Changing an antibody against yeast Mdy2

The surface this antibody covered on Mdy2, a ubiquitin-like protein of Saccharomyces cerevisiae, was made of neighbouring strands and the loops beside them. It offered a nonpolar patch of isoleucine and methionine, with exposed lysines and prolines nearby. All the structures and binding effects that follow were computed, and none was measured.

The target sequence: MAHHHHHHVDDDDKMDNAAVHLTLKKIQAPKFSIEHDFSPSDTILQIKQHLISEEKASHISEIKLLLKGKVLHDNLFLSDLKVTPANSTITVMIKPNP

The starting heavy-chain and light-chain variable domains: VH: EVQLQQSGAELVKPGASVKLSCKASGYTFTDHDMHWVKQRPGQGLEWIGLIDPKDDITYYNEKFKTRATLTVDKSSSTAYMQLSSLTSEDSAVYYCARGSGNEYYNYLDVWGTGTTVTVSS VL: QIVLTQSPALMAASPGEKVTITCSVSSSVSSSYLHWYQQKSETSPKPWIYGASNLESGVPIRFSGSGSGTSYSLTISSLEAEDAATYYCQQTLDLPPTFGGGTKLEIK

Modelled complex:
Amino acid sequence: MAHHHHHHVDDDDKMDNAAVHLTLKKIQAPKFSIEHDFSPSDTILQIKQHLISEEKASHISEIKLLLKGKVLHDNLFLSDLKVTPANSTITVMIKPNP
Amino acid sequence: EVQLQQSGAELVKPGASVKLSCKASGYTFTDHDMHWVKQRPGQGLEWIGLIDPKDDITYYNEKFKTRATLTVDKSSSTAYMQLSSLTSEDSAVYYCARGSGNEYYNYLDVWGTGTTVTVSS
Amino acid sequence: QIVLTQSPALMAASPGEKVTITCSVSSSVSSSYLHWYQQKSETSPKPWIYGASNLESGVPIRFSGSGSGTSYSLTISSLEAEDAATYYCQQTLDLPPTFGGGTKLEIK
């Protein structure tokens, strides 16, 4: 039986509701650090859209996101990130506007 | 008084590695990112990279990315730079420098004493 | 990456003269992201002017900074002997932050 003596841990519908808590940190001036909860089914593109909705950037094409020094491509699902509490900060690079 | 005290001069052979230290005092170490800058005579100042002590986020100049490693020890308020595969082109003075912490300007408002590295056979 | 070109690379001037050092930037930056450092022989650089025109604490008022876009300058209204140094501009708009090649100012 799949249900042992464990807690009744996340069946199908609870996996979709688990939040992915991220800190979005821009290290270029002007600097910012903002936090947001995303769905595991969101993609990197949704992070970029959130930054635009927060008026941190004007266009998706201006934004580059990194985790552990690696560029995160738009189609990558957040459930595929190896995010831990100690490593939940996404580095935000935004193309300079003169 | 804010100070960045750097480790003493290093004399090393080509192909070796060096680990330089930068001891910070007089401020909250995690409130400012730490930058590293190289200075060769006649070539001016060259930015190596930065580390934010709050969360260990680093960013490197592409020129140094494969050979430089920036770390911090928050318990001792000390930043480190390790540089590997040394050549004579690495002979320089290396500075640590504190970011101003101002989210808008973020210039280098305090510089360390500098460490001279000499790479010779 | 953004390239900063300083001019002149080397100059000499007499006490009391007005000195202007320029920093040309390969793409437009906001003045908030253009800074200057002073470095004397055998010492670490010191912050000098930040955000193009703001004097760091302790910098004499004979120094001023100006400029916008791709062209910036540092001016000394009346040169003092203690101003002999190398001056570097820096941009912090984009990563990597980059420095100009420096202007070495000597006293005649």

Residues are numbered sequentially along each chain, not by an antibody convention. At the start, heavy-chain D52 and D55 formed salt bridges with target K25, and heavy-chain D33 formed one with target K31. Heavy-chain Y59 and light-chain L95 lay against target I27 and M93, while heavy-chain I57 met target T89. Each mutant was compared with the parent sequence, meaning the best design up to that point.

1. The first mutant made two light-chain changes, S to T at position 31 and L to F at position 95, and was predicted to improve binding. Position 31 had no steady contact with either side chain. In light-chain CDR3, F95 lay against target I27, Q28 and M93, as leucine had, while neighbouring light-chain D94 lost its hydrogen bond to Q28. A broad aromatic ring may have covered this largely nonpolar patch more fully, although the two changes were not separated. Both entered the parent sequence.

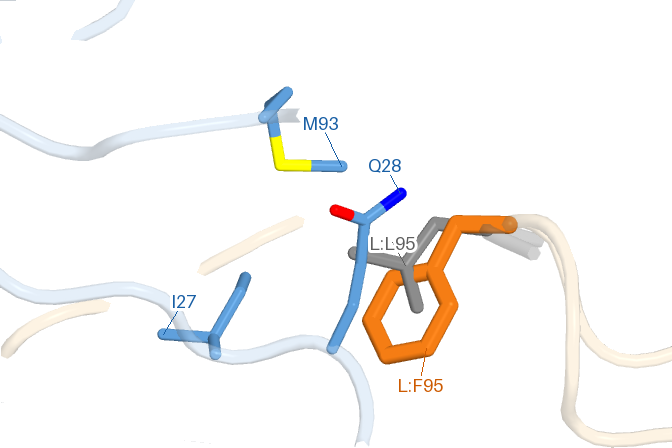
Light-chain L to F at position 95 beside target I27, Q28 and M93, with the old side chain gray, the new one orange and the target residues blue. In every panel, a dashed line is a polar contact in that particular model; the text counts only contacts that most of the models share.

2. In heavy-chain CDR3, N to D at position 102 came with N to S at position 106. Predicted binding was improved. N102 had made no steady contact, whereas D102 grazed target K31. N106 had brushed target I27, A29 and K31, and the smaller serine brushed only A29 and K31. Heavy-chain E103 also gained packing against K31. An extra negative charge near that lysine, or more room for the loop to settle, could explain the gain. Both changes were carried forward.

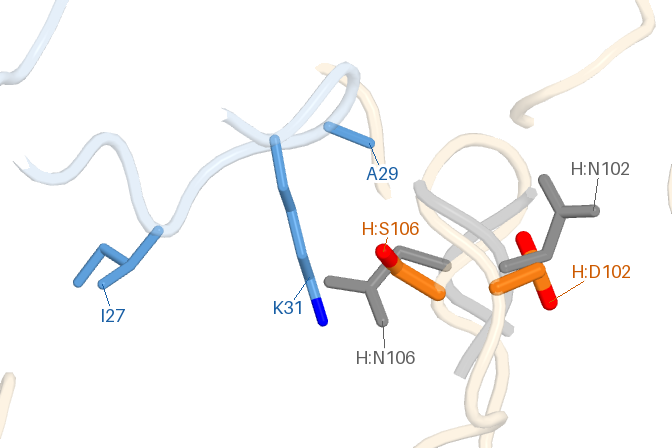
Heavy-chain N to D at position 102 and N to S at position 106, with target I27, A29 and K31.

3. Heavy-chain E to R at position 103, with light-chain V to I at position 29 and P to Y at position 97, was predicted to improve binding. R103 kept the glutamate's packing and backbone hydrogen bond with target K31, and added packing on P30 and a further hydrogen bond to the K31 backbone. Arginine's reach and hydrogen-bond donors may have outweighed the nearby positive charge of target K56. In the light chain, Y97 made no steady contact, like the proline before it, but I29 now grazed target P98. Light-chain S30 gained a hydrogen bond to the P98 backbone, and L93 gained packing on that residue. The benefit could have come from either chain, and all three changes joined the parent sequence.

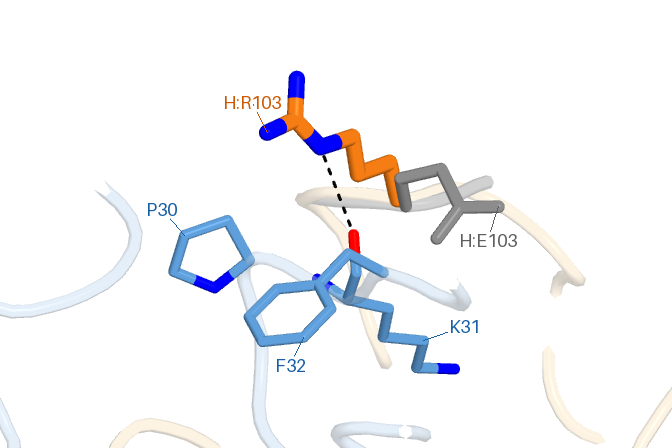
Heavy-chain E to R at position 103, with target P30, K31 and F32.

4. Heavy-chain CDR2 received I to L at position 57 and Y to D at position 59, and predicted binding was greatly reduced. Isoleucine had rested on target I27 and T89, while leucine rested on K25 and I27. Tyrosine had covered target I27 and M93, but aspartate scarcely reached I27. A short, charged side chain was probably a poor cover for this greasy surface, and losing T89 may have added to the cost. The parent sequence stayed.

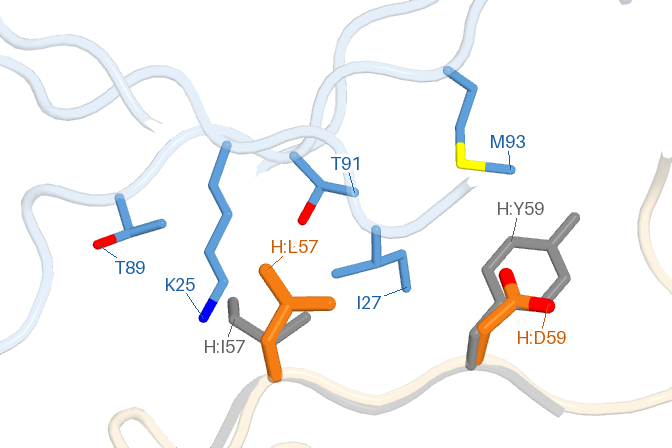
Heavy-chain I to L at position 57 and Y to D at position 59, with target K25, I27, T89, T91 and M93.

5. With light-chain S to G at position 30 and E to I at position 56, predicted binding was essentially unchanged. Glycine lost the serine's hydrogen bonding to the backbone of target P98, and position 56 had no steady contact before or after. That bonding therefore seemed dispensable, perhaps because water could replace it at the edge of the site. Neither change was kept.

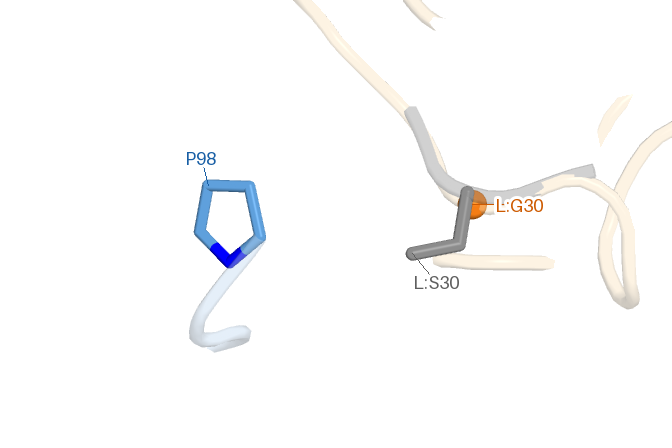
Light-chain S to G at position 30, with target P98.

6. Heavy-chain Y to K at position 59 and light-chain L to I at position 93 were together predicted to impair binding severely. Lysine still lay against target I27 but lost M93. Isoleucine held target P96 but lost P98, whose hydrogen bond from light-chain S30 also disappeared. Thinner nonpolar packing in both places was a plausible cause, and the mutant was discarded.

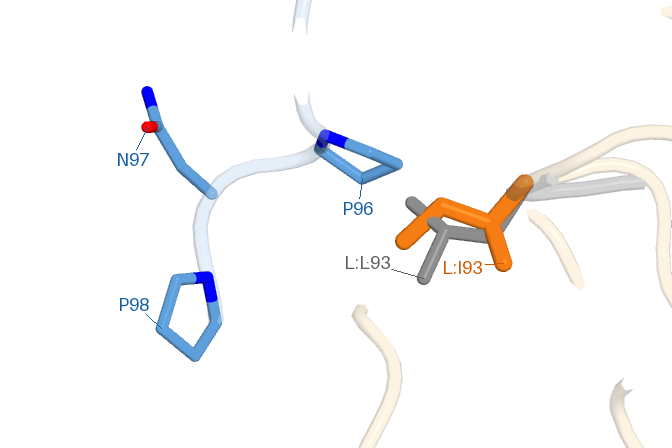
Light-chain L to I at position 93, with target P96, N97 and P98.

7. This mutant combined heavy-chain Y to E at position 59 and R to H at position 103 with light-chain Y to F at position 33. Predicted binding fell sharply. The complex could not be modelled reliably, so the new contacts were unknown. In the parent sequence, these positions had respectively covered target I27 and M93, held P30 and K31, and rested on A29. A charge on the nonpolar patch or histidine's shorter reach could have been responsible. Nothing was retained.

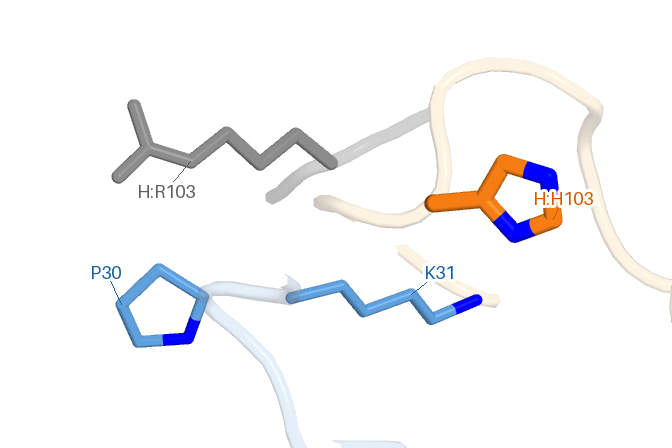
Heavy-chain R to H at position 103, laid onto the parent pose, with target P30 and K31.

8. Returning heavy-chain S to N at position 106, alongside light-chain D to Y at position 94, was predicted to impair binding. Asparagine made a hydrogen bond to target K31, which serine had only brushed, and tyrosine lay on target P96 as aspartate had. However, heavy-chain R103 lost its packing on target P30, and light-chain S30 lost its bond to P98. The new hydrogen bond apparently did not compensate for disturbances elsewhere, and the parent sequence stood.

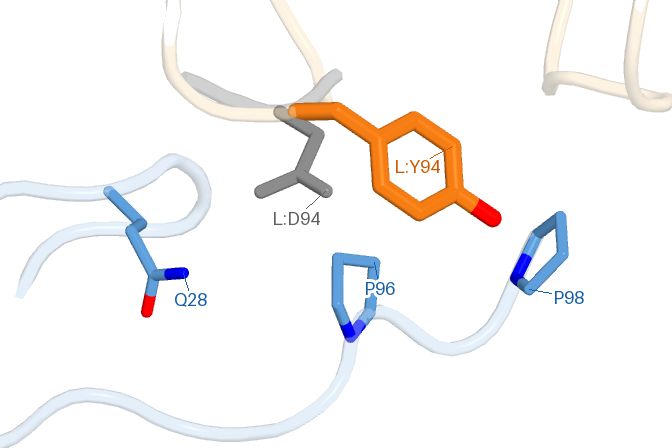
Light-chain D to Y at position 94, with target Q28, P96 and P98.

9. For heavy-chain Y to N at position 59 with light-chain Y to F at position 33, predicted binding was reduced. Phenylalanine preserved the tyrosine's packing on target A29, though light-chain S30 again lost its bond to P98. Asparagine only skimmed target I27 and M93, which made the missing ring at heavy-chain 59 the likelier cause. Both changes were dropped.

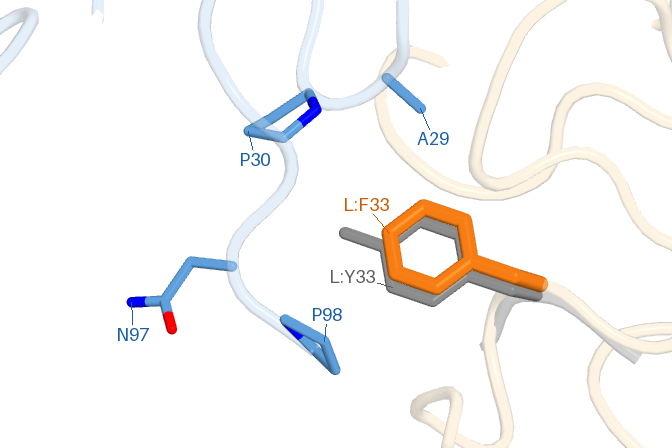
Light-chain Y to F at position 33, with target A29, P30, N97 and P98.

10. Two light-chain changes, Y to V at position 33 and D to E at position 94, were predicted to impair binding greatly. No trustworthy binding arrangement emerged. Valine may have been too short to replace the ring on target A29, and glutamate may have been awkward where aspartate had met target P96, but neither idea could be checked. The mutant was set aside.

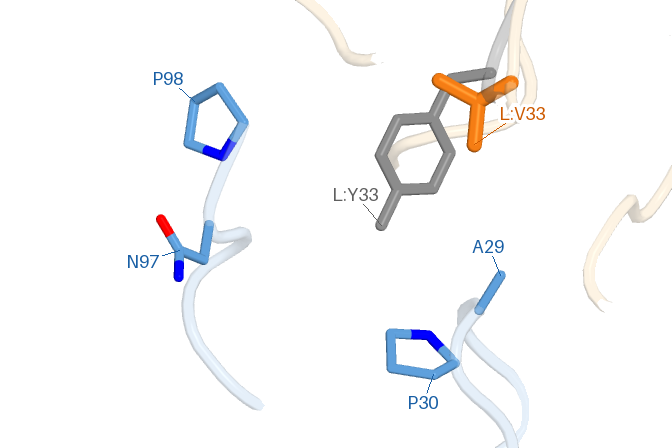
Light-chain Y to V at position 33, laid onto the parent pose, with target A29, P30, N97 and P98.

11. Light-chain S to L at position 28 and D to Y at position 94 left predicted binding about the same. Leucine packed against target P98, which serine had only grazed, and tyrosine kept the contact with P96. As in mutant 8, heavy-chain R103 lost target P30 and light-chain S30 lost its bond to P98. Either leucine offset a cost of Y94, or the earlier decline owed more to heavy-chain N106. The parent sequence was retained.

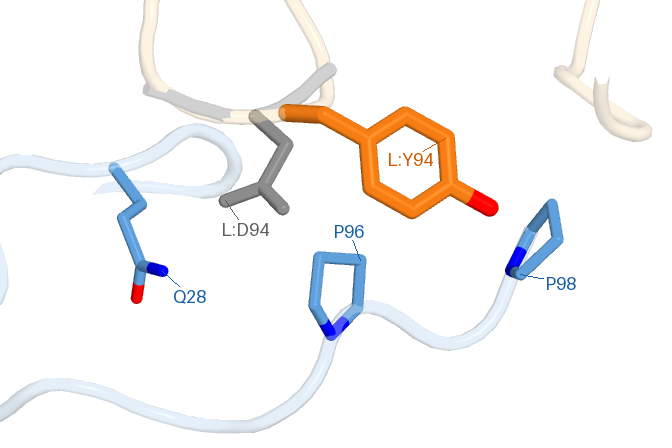
Light-chain D to Y at position 94, with target Q28, P96 and P98.

12. Heavy-chain D to G at position 102 accompanied light-chain D to E at position 94 and F to Y at position 95. Predicted binding was much reduced, and the antibody could not be placed with confidence. Glycine removed a charge near target K31, glutamate lengthened the side chain at P96, and tyrosine added a hydroxyl to the ring that had covered I27, Q28 and M93. Any of these might have hurt, and none went forward.

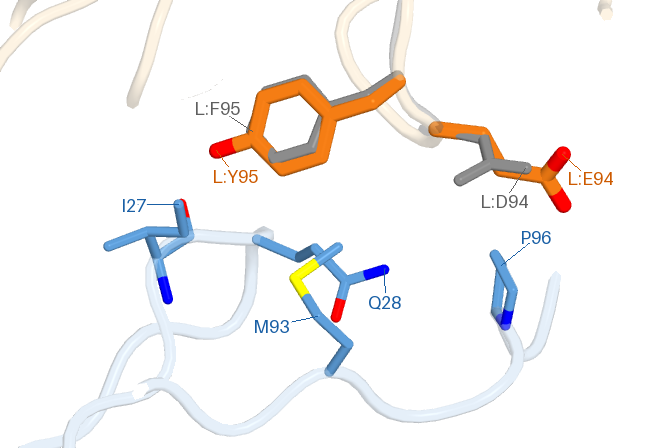
Light-chain F to Y at position 95 and D to E at position 94, laid onto the parent pose, with target I27, Q28, M93 and P96.

13. Heavy-chain I to K at position 57 with Y to D at position 59 was predicted to impair binding severely. Again there was no dependable model of the complex. Both side chains that had shared target I27 were now charged, and the lysine could also have been repelled by target K25. The parent sequence remained.

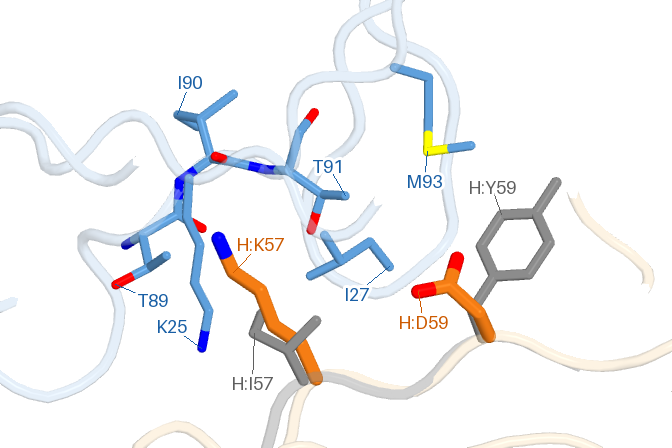
Heavy-chain I to K at position 57 and Y to D at position 59, laid onto the parent pose, with target K25, I27, T89, I90, T91 and M93.

14. Heavy-chain Y to H at position 59 was combined with light-chain S to E at position 28 and F to Y at position 95. Predicted binding dropped steeply, and the pose was too uncertain to read. Both rings that had covered target I27 and M93 became more polar, which may have mattered more than the charge added near target P98. These changes were not adopted.

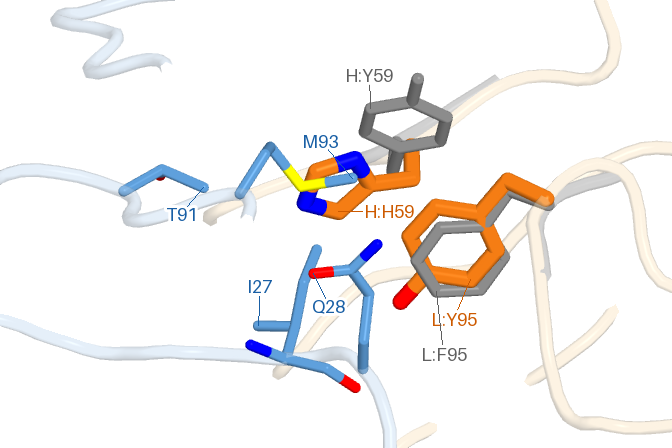
Light-chain F to Y at position 95 and heavy-chain Y to H at position 59, laid onto the parent pose, with target I27, Q28, T91 and M93.

15. With heavy-chain L to I at position 50 and Y to R at position 59, plus light-chain D to E at position 94, predicted binding was greatly reduced. Yet I50 still grazed target I27, R59 still packed on I27 and M93, and E94 still met P96. The contacts did not explain the loss, although arginine's charge may have sat poorly on a nonpolar patch. The mutant was not kept.

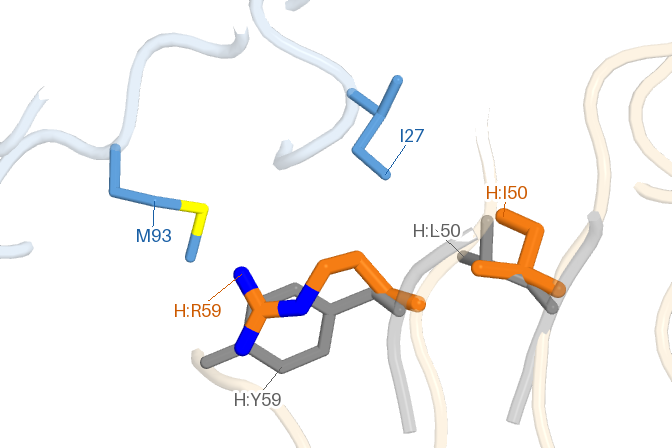
Heavy-chain Y to R at position 59 and L to I at position 50, with target I27 and M93.

16. Heavy-chain I to L at position 57 and light-chain S to N at position 30 were predicted to impair binding heavily. Leucine kept target I27 but lost T89, asparagine lost the bonding to target P98, and heavy-chain R103 slipped off target P30. Since mutant 5 had tolerated losing the P98 bonding, suspicion fell on leucine's different branching, though asparagine could have carried its own cost. Neither change was retained.

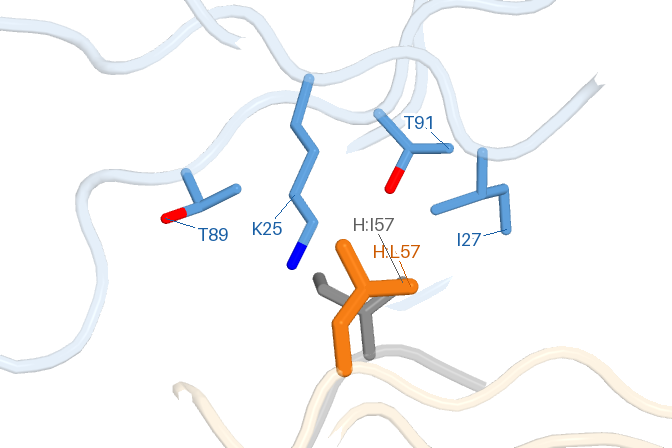
Heavy-chain I to L at position 57, with target K25, I27, T89 and T91.

The best design overall was mutant 3, which carried the changes of the first three mutants. Its interface was modelled with confidence, and its predicted binding was far better than at the start.

Its sequence: VH: EVQLQQSGAELVKPGASVKLSCKASGYTFTDHDMHWVKQRPGQGLEWIGLIDPKDDITYYNEKFKTRATLTVDKSSSTAYMQLSSLTSEDSAVYYCARGSGDRYYSYLDVWGTGTTVTVSS VL: QIVLTQSPALMAASPGEKVTITCSVSSSISTSYLHWYQQKSETSPKPWIYGASNLESGVPIRFSGSGSGTSYSLTISSLEAEDAATYYCQQTLDFPYTFGGGTKLEIK

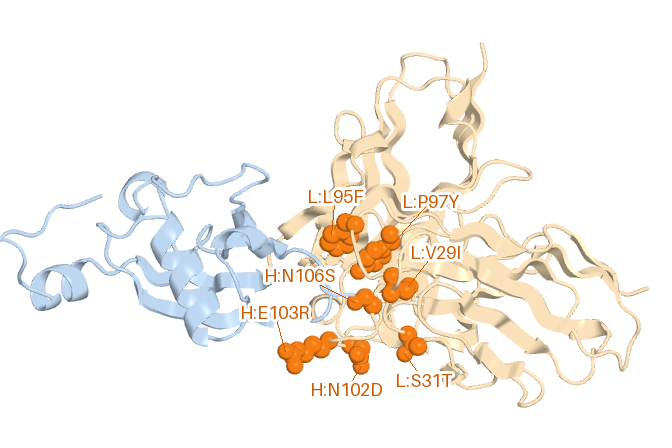
The whole final complex, with the target pale blue, the antibody pale orange and the side chains that differ from the start as orange spheres.

The predictions favored covering target I27 and M93 with aromatic rings, heavy-chain Y59 and light-chain F95, and reaching T89 with the beta-branched heavy-chain I57. Around target P30 and K31, they favored heavy-chain R103 for packing and backbone hydrogen bonds, together with an acidic D102 and a small S106. Heavy-chain D33, D52 and D55 supplied salt bridges to target K31 and K25, but were never varied. At the edge, the favored design put light-chain Y33 on target A29 and L93 on P96 and P98, while the bonding from light-chain S30 appeared optional.

The predictions argued against charged or smaller polar residues at heavy-chain 59, leucine or lysine at heavy-chain 57, glutamate at light-chain 94 and tyrosine at light-chain 95. Because no change was made alone, these remained inferences from combinations. Overall, the models favored close nonpolar packing at the centre of this surface, with acidic partners for the lysines on either side.